The target was the NIF system FeS cluster assembly NifU C-terminal domain-containing protein from Burkholderiaceae.

Target sequence: MSAQLDDFRRALTPTREGLEAAGFDFEVSEVEGRMKLKVIAGAGACEDCLVPKSLFRDMAVAEIREAGLPERDFDIVYPVDGRRS

Starting minibinder sequence: SKARALRNMRLREVKVLRQQIRAVSTGEEAKRGLATLDELERRVRETPDDELLEFNKKMLKILAPLEEFVDENQ

Predicted complex (target, then binder):
């Protein structure tokens, strides 16, 4: 029996609730076997309240591990990824 | 509550970074980083609910160099 996307969403609830409290939405999806963790800025989002992606990844990995779920590769998307336009 | 969710997220960040520092080093810089995290944890627990968002900005400036330290020592 393989873990399902909803199990991962449930395990990441503490992270989602913290992000929502800072004005962000948090989406978990799966694309071609990779899990995508997307942070979306809502109105009034505290953009100075986001940790570096590397720490965010480590937190997500820890929460997945604590839930007993298999490790997965993550693609992390922040509202401002440093790409110049 | 929003304040509780914010505080819990900050405490988890301290917990994870503490574990990472311990995994990569036992030297004096690592010991200073751990002491910094202990004080930060105390401040997260003591900061009033209506000051947490402003405190978060200060906290993230402190956490970033420690994450860089971990990256450099892996």
């Amino acid at each position: 029996m393989s873990a399902q996307l909803d199990d991962f969403r449930r395990a990441l609830t503490p992270t989602r609730e913290g992000l929502e409290a800072a004005g962000f939405d948090f989406e978990v999806s799966e694309v071609e076997g990779r899990m995508k963790l997307k942070v979306i800025a809502g109105a009034g989002a505290c953009e100075d309240c986001l940790v570096p992606k590397s720490l965010f990844r480590d937190m997500a990995v820890a929460e997945i591990r604590e839930a007993g779920l298999p490790e997965r590769d993550f693609d992390i998307v922040y509202p401002v990824d440093g790409r110049r336009s | 509550s929003k304040a509780r969710a914010l505080r819990n997220m900050r405490l988890r960040e301290v917990k994870v970074l503490r574990q990472q520092i311990r995994a990569v080093s036992t030297g004096e810089e690592a010991k200073r980083g751990l002491a910094t995290l202990d004080e930060l944890e105390r401040r997260v627990r003591e900061t009033p609910d209506d000051e947490l968002l402003e405190f978060n900005k200060k906290m993230l400036k402190i956490l970033a160099p420690l994450e860089e330290f971990v990256d450099e020592n892996q």

All structures and binding effects described here, however plausible, were computed rather than measured.

## Mutant 1: L60D, A64V

The starting design served as the first reference. In its third helix, Leu60 lay against target Cys49, Leu50 and Val51, while Ala64 grazed target Pro52. As a result of L60D and A64V, predicted affinity decreased sharply, and the binder could not be placed reliably. A carboxylate may have been costly beside this largely nonpolar loop, though Val64 could have contributed.

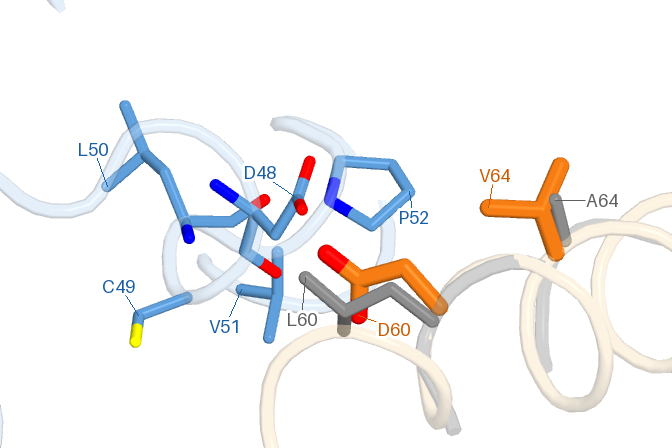
L60D and A64V beside target residues Asp48 to Pro52, with old side chains in gray, new ones in orange and the target in blue. Here and below, any dashes link polar atoms that lie close in one sampled model; the text follows the consensus of the predictions, so the two can differ.

## Mutant 2: K2L, A5E, R10M

In the binder's first helix, Lys2 touched target Ala21, Ala5 touched target Glu17, and Arg10 hydrogen-bonded to the backbone of target Cys49. Introducing K2L, A5E and R10M greatly lowered predicted affinity and left no trustworthy complex. Repulsion between the new Glu5 and target Glu17 was one possible cause.

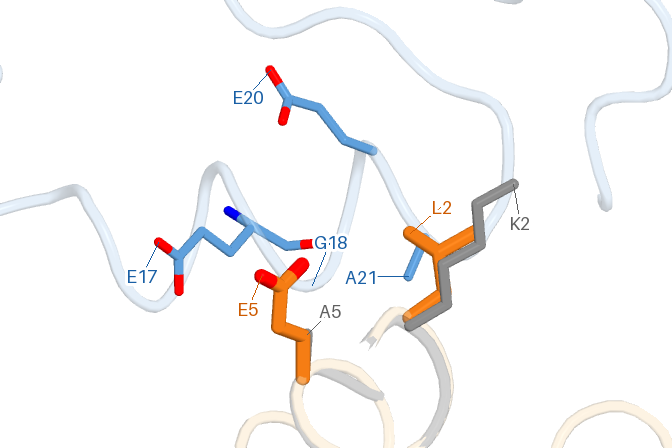
A5E and K2L, overlaid on the reference pose, near target Glu17, Gly18, Glu20 and Ala21.

## Mutant 3: M9K, K15L

Binder Met9 rested on target Gly18 and Leu19, and binder Lys15 formed a salt bridge with target Glu66. Predicted affinity for the M9K, K15L mutant went far down, with no dependable binding mode. Putting a charge in a nonpolar contact while removing an ion pair probably hurt on one or both counts.

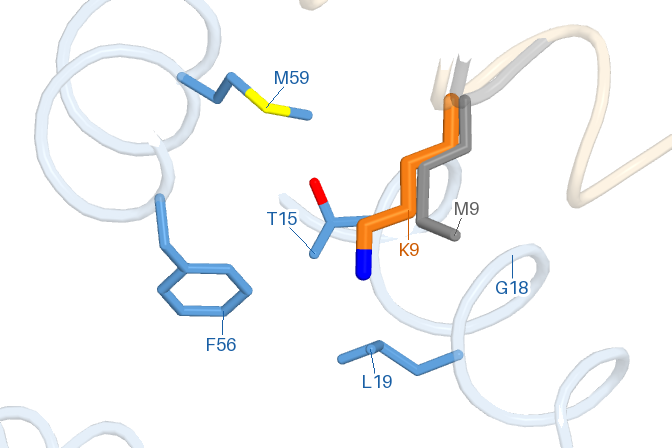
M9K, overlaid on the reference pose, among target Thr15, Gly18, Leu19, Phe56 and Met59.

## Mutant 4: L63F, E67M

Binder Leu63 only brushed target Val51 and Leu55. Binder Glu67 touched target Ser54 and Leu55 and hydrogen-bonded to the serine, but sat near the like charge of target Asp58. Given L63F and E67M, expected binding was essentially unaltered, and the reference stayed. Phe63 met target Val51, and Met67 lay along target Pro52, Ser54 and Leu55. Relief from repulsion may have been offset by losing the hydrogen bond.

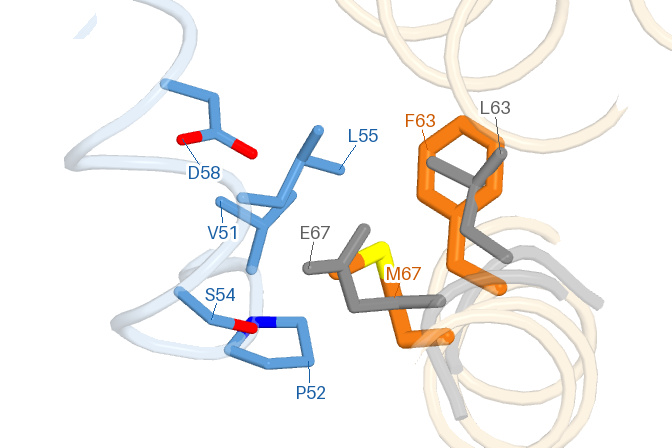
E67M and L63F with target Val51, Pro52, Ser54, Leu55 and Asp58.

## Mutant 5: R12E, L60R, L63F

Binder Arg12 touched target Pro14, hydrogen-bonded to Thr15 and formed a salt bridge with Glu63. Binder Leu60 and Leu63 sat by target Val51. As a result of R12E, L60R and L63F, predicted affinity decreased. Glu12 now faced target Glu63, turning attraction into repulsion, a likely cause of the decline. Arg60 hydrogen-bonded to the backbone of target Leu50, but Phe63 found no lasting contact and binder Glu67 lost its bond to target Ser54.

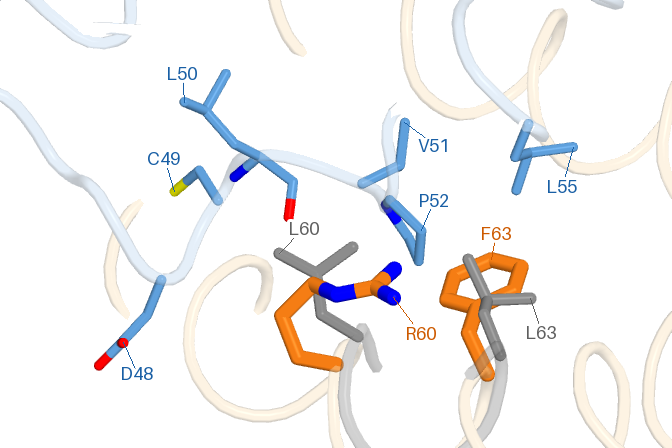
L60R and L63F beside target residues Asp48 to Pro52 and Leu55.

## Mutant 6: E67Q

Binder Glu67, hydrogen-bonded to target Ser54 and close to target Asp58, was changed alone. Introducing E67Q raised predicted affinity, and this mutant became the reference. Gln67 kept the hydrogen bond and touched target Pro52, Ser54 and Leu55, while binder Asp71 gained its own bond to that serine. The amide apparently preserved glutamate's reach and hydrogen bonding without its unfavorable charge.

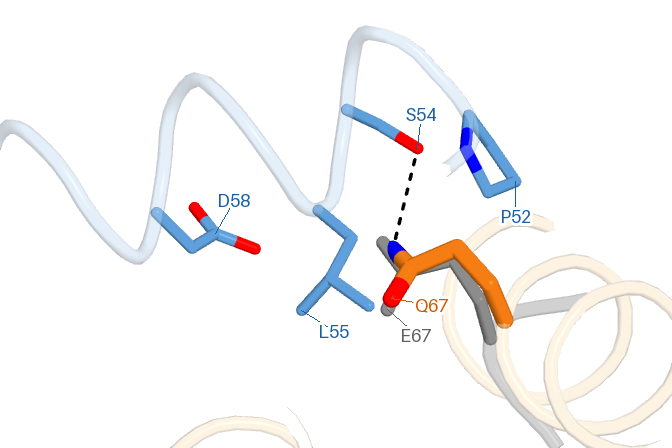
E67Q with target Pro52, Ser54, Leu55 and Asp58.

## Mutant 7: M9F, R10L

Binder Met9 contacted target Gly18 and Leu19, and binder Arg10 bonded to the backbone of target Cys49. Predicted affinity for the M9F, R10L mutant went up substantially, and both mutations entered the reference. Phe9 spanned target Thr15, Gly18 and Met59, whereas Leu10 made no persistent contact and binder Lys2 eased away from target Ala21. The ring may have suited the flat surface left by glycine, although leucine could have helped indirectly, and neither mutation was tested alone.

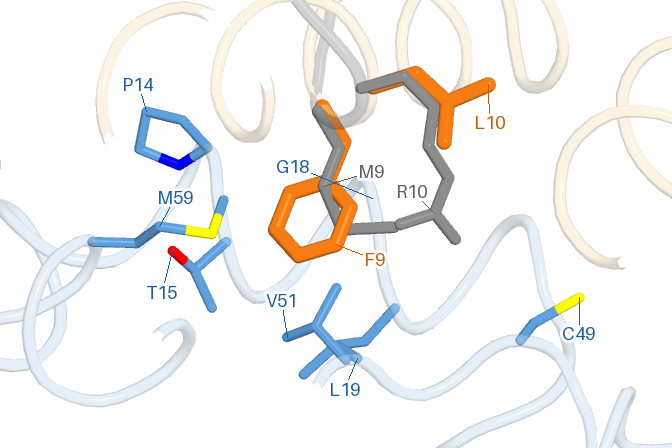
M9F and R10L near target Thr15, Gly18, Leu19, Cys49, Val51 and Met59.

## Mutant 8: K2I, L60H, Q67N

Binder Lys2 now only skimmed target Ala21, Leu60 covered target Cys49 to Val51, and Gln67 bonded to target Ser54. Given K2I, L60H and Q67N, expected binding was about the same, so none was kept. Ile2 reached target Ala21 and His60 hydrogen-bonded to the backbone of target Cys49, but the shorter Asn67 retained only target Pro52. Gains and losses seemed to cancel.

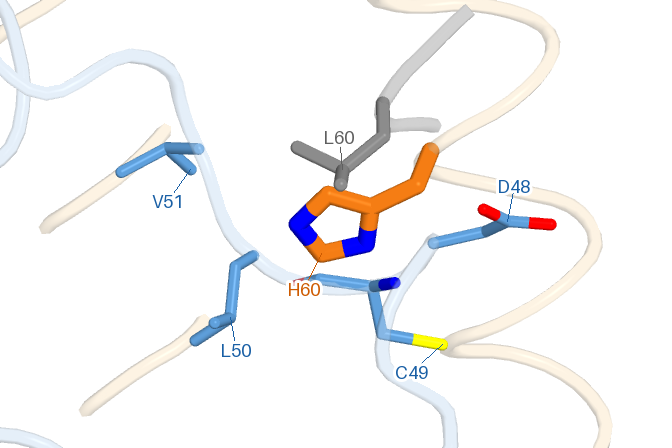
L60H beside target Asp48, Cys49, Leu50 and Val51.

## Mutant 9: V16N

Binder Val16 nestled against Leu55, Asp58 and Met59 on a target helix. As a result of V16N, predicted affinity decreased. Asn16 held only target Met59, and binder Arg12 lost a salt bridge with target Glu66. This single mutation suggested that the site favored a nonpolar side chain, since an amide would give up water there with little in return.

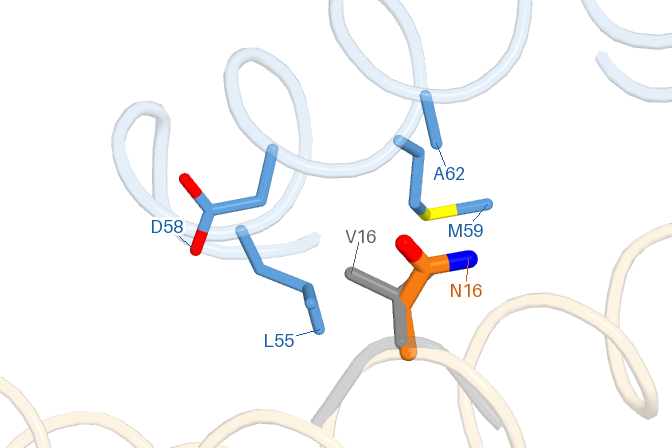
V16N with target Leu55, Asp58, Met59 and Ala62.

## Mutant 10: F9Q, Q20H, L53V

Binder Phe9 covered target Thr15, Gly18 and Met59, Gln20 touched target Asp58, and Leu53 touched target Ala22. Introducing F9Q, Q20H and L53V kept predicted affinity roughly level, leaving the reference in place. Gln9 contacted only target Gly18, His20 stayed on target Asp58, and Val53 met target Cys46. The contacts did not explain why losing the ring cost so little, but an aromatic residue was apparently not essential in this combination.

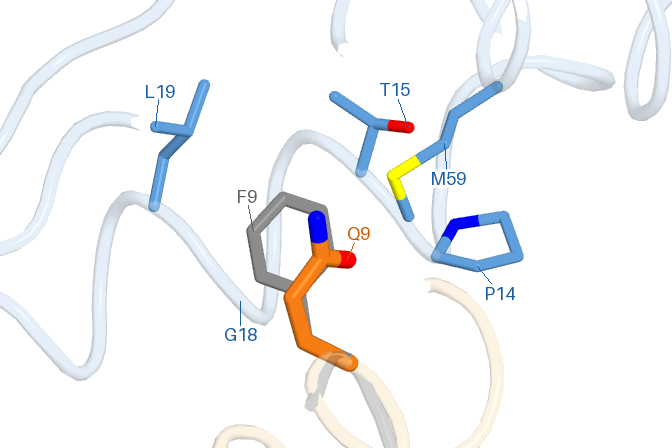
F9Q among target Pro14, Thr15, Gly18, Leu19 and Met59.

## Mutant 11: A5P, F9N

Binder Ala5 and Phe9, a helical turn apart, faced the target helix bearing Glu17 and Gly18. Predicted affinity for the A5P, F9N mutant went steeply down, and its placement was uncertain. Proline lacks the backbone hydrogen that a helix uses for bonding and may have distorted this contact region. Asparagine, shorter and less helix-friendly than glutamine, may also have filled position 9 poorly.

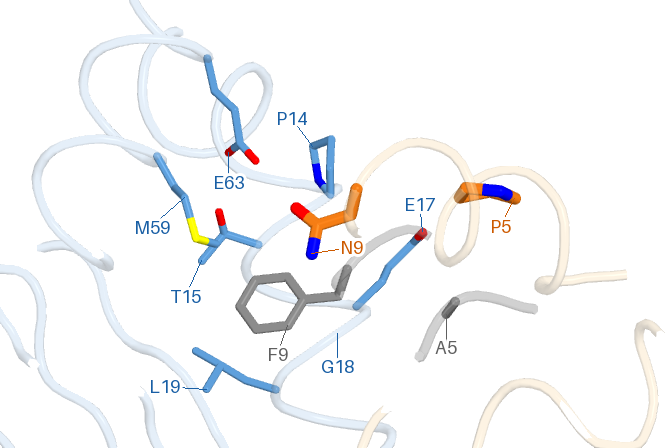
F9N and A5P near target Thr15, Glu17, Gly18, Leu19 and Met59.

## Mutant 12: N56W

Asn56, in the binder's third helix, touched target Cys49. Given N56W, expected binding was diminished. Yet Trp56 reached target Ala22, Phe24, Cys49 and Leu50 and hydrogen-bonded to the Cys49 backbone, while binder Lys57 lost target Asp48. The added contacts did not account for the decline, though the bulky ring may have strained the fit.

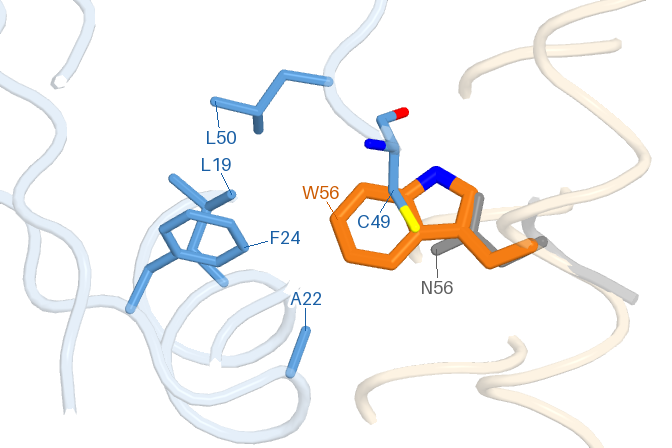
N56W among target Leu19, Ala22, Phe24, Cys49 and Leu50.

## Mutant 13: K2L, E13Y, L53I

Binder Lys2 lay loosely by target Ala21, Glu13 touched target Val51 and Met59, and Leu53 touched target Ala22. As a result of K2L, E13Y and L53I, predicted affinity decreased markedly. Leu2 met target Ala21, Tyr13 exchanged target Met59 for Leu55, and Ile53 added target Cys46 and Cys49. These contacts offered no clear explanation, but tyrosine may have been too large for its site.

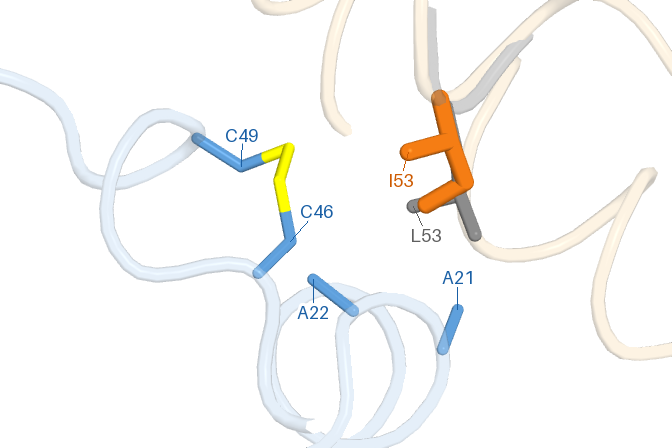
L53I with target Ala21, Ala22, Cys46 and Cys49.

## Mutant 14: E13A, L60A, A64D

Binder Glu13 and Leu60 both touched target Val51, the former also reaching Met59 and the latter Cys49 and Leu50. Binder Ala64 grazed target Pro52. Introducing E13A, L60A and A64D raised predicted affinity, and all three joined the reference. Ala13 kept target Met59, while Ala60 and Asp64 made only glancing contacts.

Elsewhere, binder Leu17 gained target Leu55, binder Leu63 gained target Val51, and binder Asn56 hydrogen-bonded to the backbone of target Cys49, although binder Gln20 and Asp71 lost interactions. Smaller side chains perhaps let the helices settle closer, and removing a charge beside nonpolar residues may have helped, but no mutation could be credited individually.

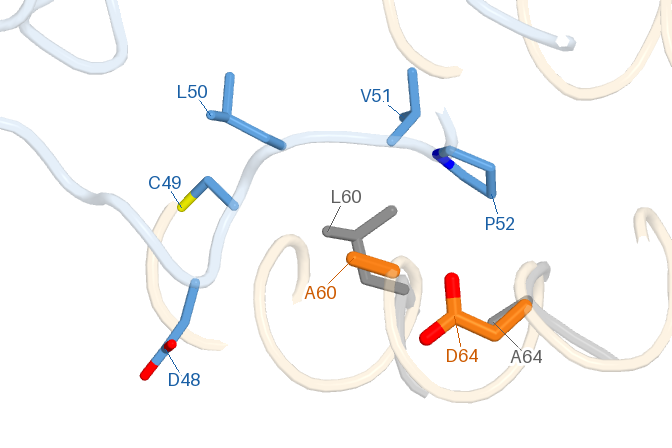
L60A and A64D beside target residues Asp48 to Pro52.

## Mutant 15: R12V, N56V, Q67T

Binder Arg12 formed salt bridges with target Glu63 and Glu66, while binder Asn56 and Gln67 hydrogen-bonded to the target backbone at Cys49 and Leu55, respectively. Predicted affinity for the R12V, N56V, Q67T mutant went down a long way. All those bonds disappeared, leaving Val12 on target Met59, Val56 on Cys49 and Thr67 on Pro52. Their loss probably mattered, as might the poor helix-forming tendency of these beta-branched residues.

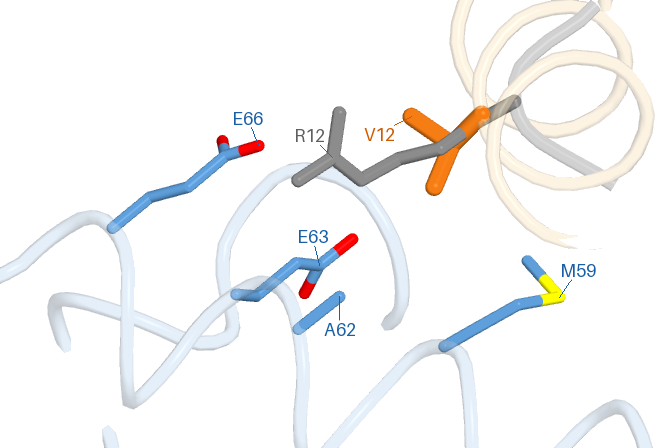
R12V with target Met59, Ala62, Glu63 and Glu66.

## Mutant 16: A5R, A13L

Binder Ala5 sat against target Glu17, and binder Ala13 against target Met59. Given A5R and A13L, expected binding was diminished. Arg5 touched target Glu17 without forming a salt bridge. Leu13 added target Val51 and Leu55, but binder Val16 lost target Leu55, Leu63 lost target Val51, and Arg12 lost target Met59. As suspected for tyrosine, bulk at position 13 may have displaced neighboring contacts.

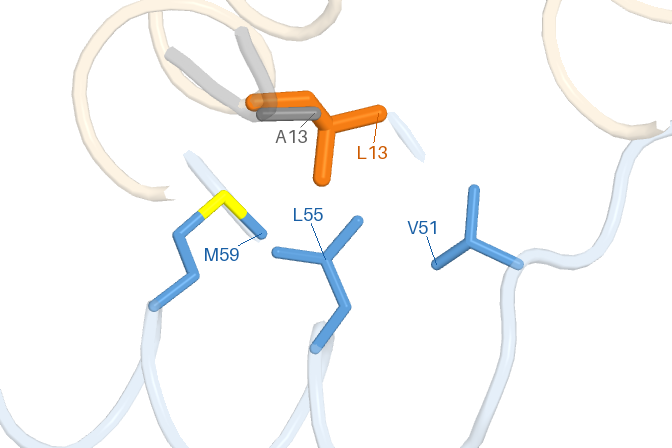
A13L with target Val51, Leu55 and Met59.

## Mutant 17: L6I, Q20E, D64E

Binder Leu6 lightly touched target Gly18 and Ala21, as Gln20 did target Asp58 and Asp64 did target Pro52. As a result of L6I, Q20E and D64E, predicted affinity held, and the reference was retained. Ile6 and Glu64 made firmer contact with target Ala21 and Pro52, respectively, but Glu20 brought a like charge to target Asp58 and binder Leu63 lost its contacts. These effects may have balanced.

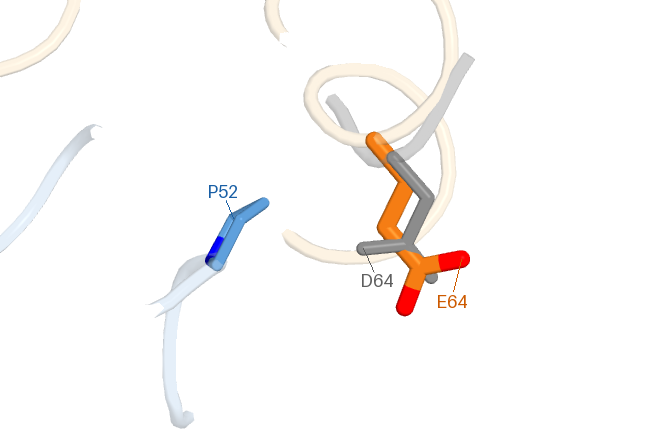
D64E beside target Pro52.

## Mutant 18: R4P

Binder Arg4 had no consistent contact with the target. Introducing R4P kept predicted affinity about where it was, and the mutation was not adopted. Pro4 likewise stayed clear of the target. Proline was probably tolerated because it lay outside the interface and near the helix's start, where its missing backbone hydrogen matters less.

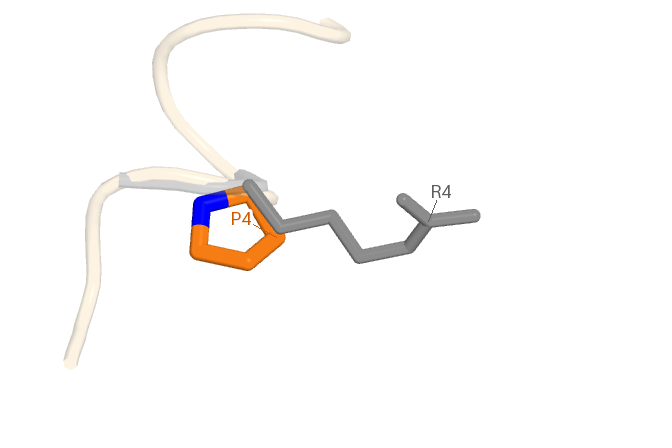
R4P, with no target residue close enough to be drawn.

## Mutant 19: A5V, F9K, R12E

Binder Ala5 touched target Glu17, Phe9 lay among target Thr15, Gly18, Phe56 and Met59, and Arg12 paired with target Glu63 and Glu66. Predicted affinity for the A5V, F9K, R12E mutant went far down. The binder shifted, bringing its Lys2 and Leu6 onto target Cys49. Val5 lost contact, Lys9 lay on target Val51 and Met59, and Glu12 made no salt bridges. A charge in the nonpolar site and a reversed charge beside the glutamates plausibly unseated the first helix.

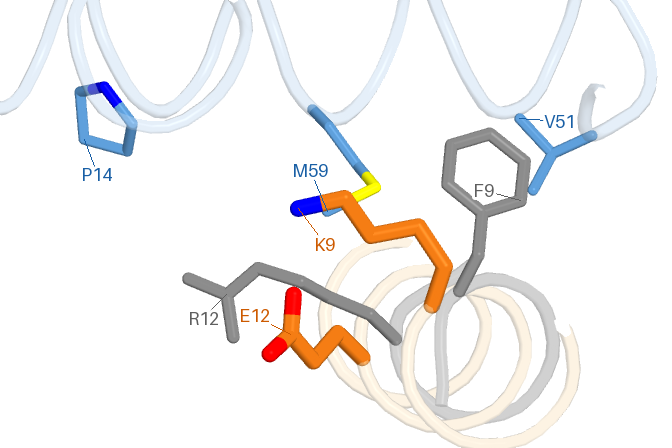
F9K and R12E, with the reference binder overlaid on the new pose, near target Pro14, Val51 and Met59.

## The final design

Mutant 14 was the best overall, carrying M9F, R10L, E13A, L60A, A64D and E67Q. It had a confidently modelled interface and was predicted to bind far better than the starting design.

Final sequence: SKARALRNFLLRAVKVLRQQIRAVSTGEEAKRGLATLDELERRVRETPDDELLEFNKKMAKILDPLQEFVDENQ

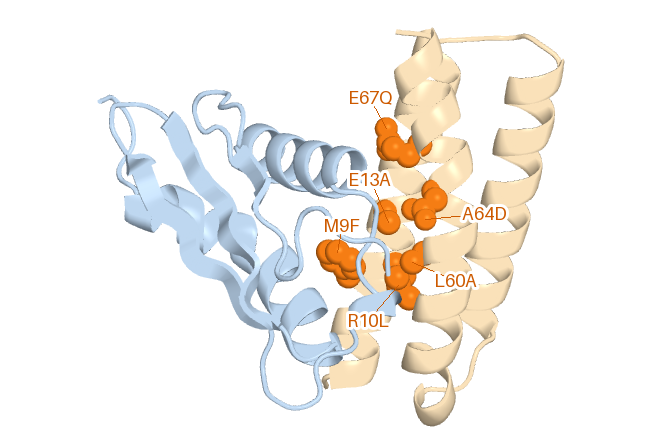
The whole final complex, with the target in pale blue, the binder in pale orange and side chains that differ from the start as orange spheres.

## What the target wants

In the binder's first helix, the predictions favored phenylalanine at position 9 against target Thr15, Gly18, Phe56 and Met59, though glutamine was tolerated in one combination. They also favored Arg12 facing target Glu63 and Glu66, small residues at 5 and 13, and nonpolar Val16 and Leu17 over target Leu55.

In the third helix, the preferred design placed Leu53 and Lys57 by target Cys46, a compact hydrogen-bonding Asn56 at target Cys49, and Leu63 on target Val51 and Pro52, with alanine sufficient at 60. Neutral Gln67 along target Ser54 and Leu55 was the one predicted gain traced to a single mutation.

The predictions argued against asparagine at binder position 16 and tryptophan at 56. From combined mutations, and so less firmly, they also disfavored lysine at 9, loss of Arg12, bulk at 13, proline or charge at 5, and charge at 60. Overall, they favored well-matched size and charge over simply adding contacts.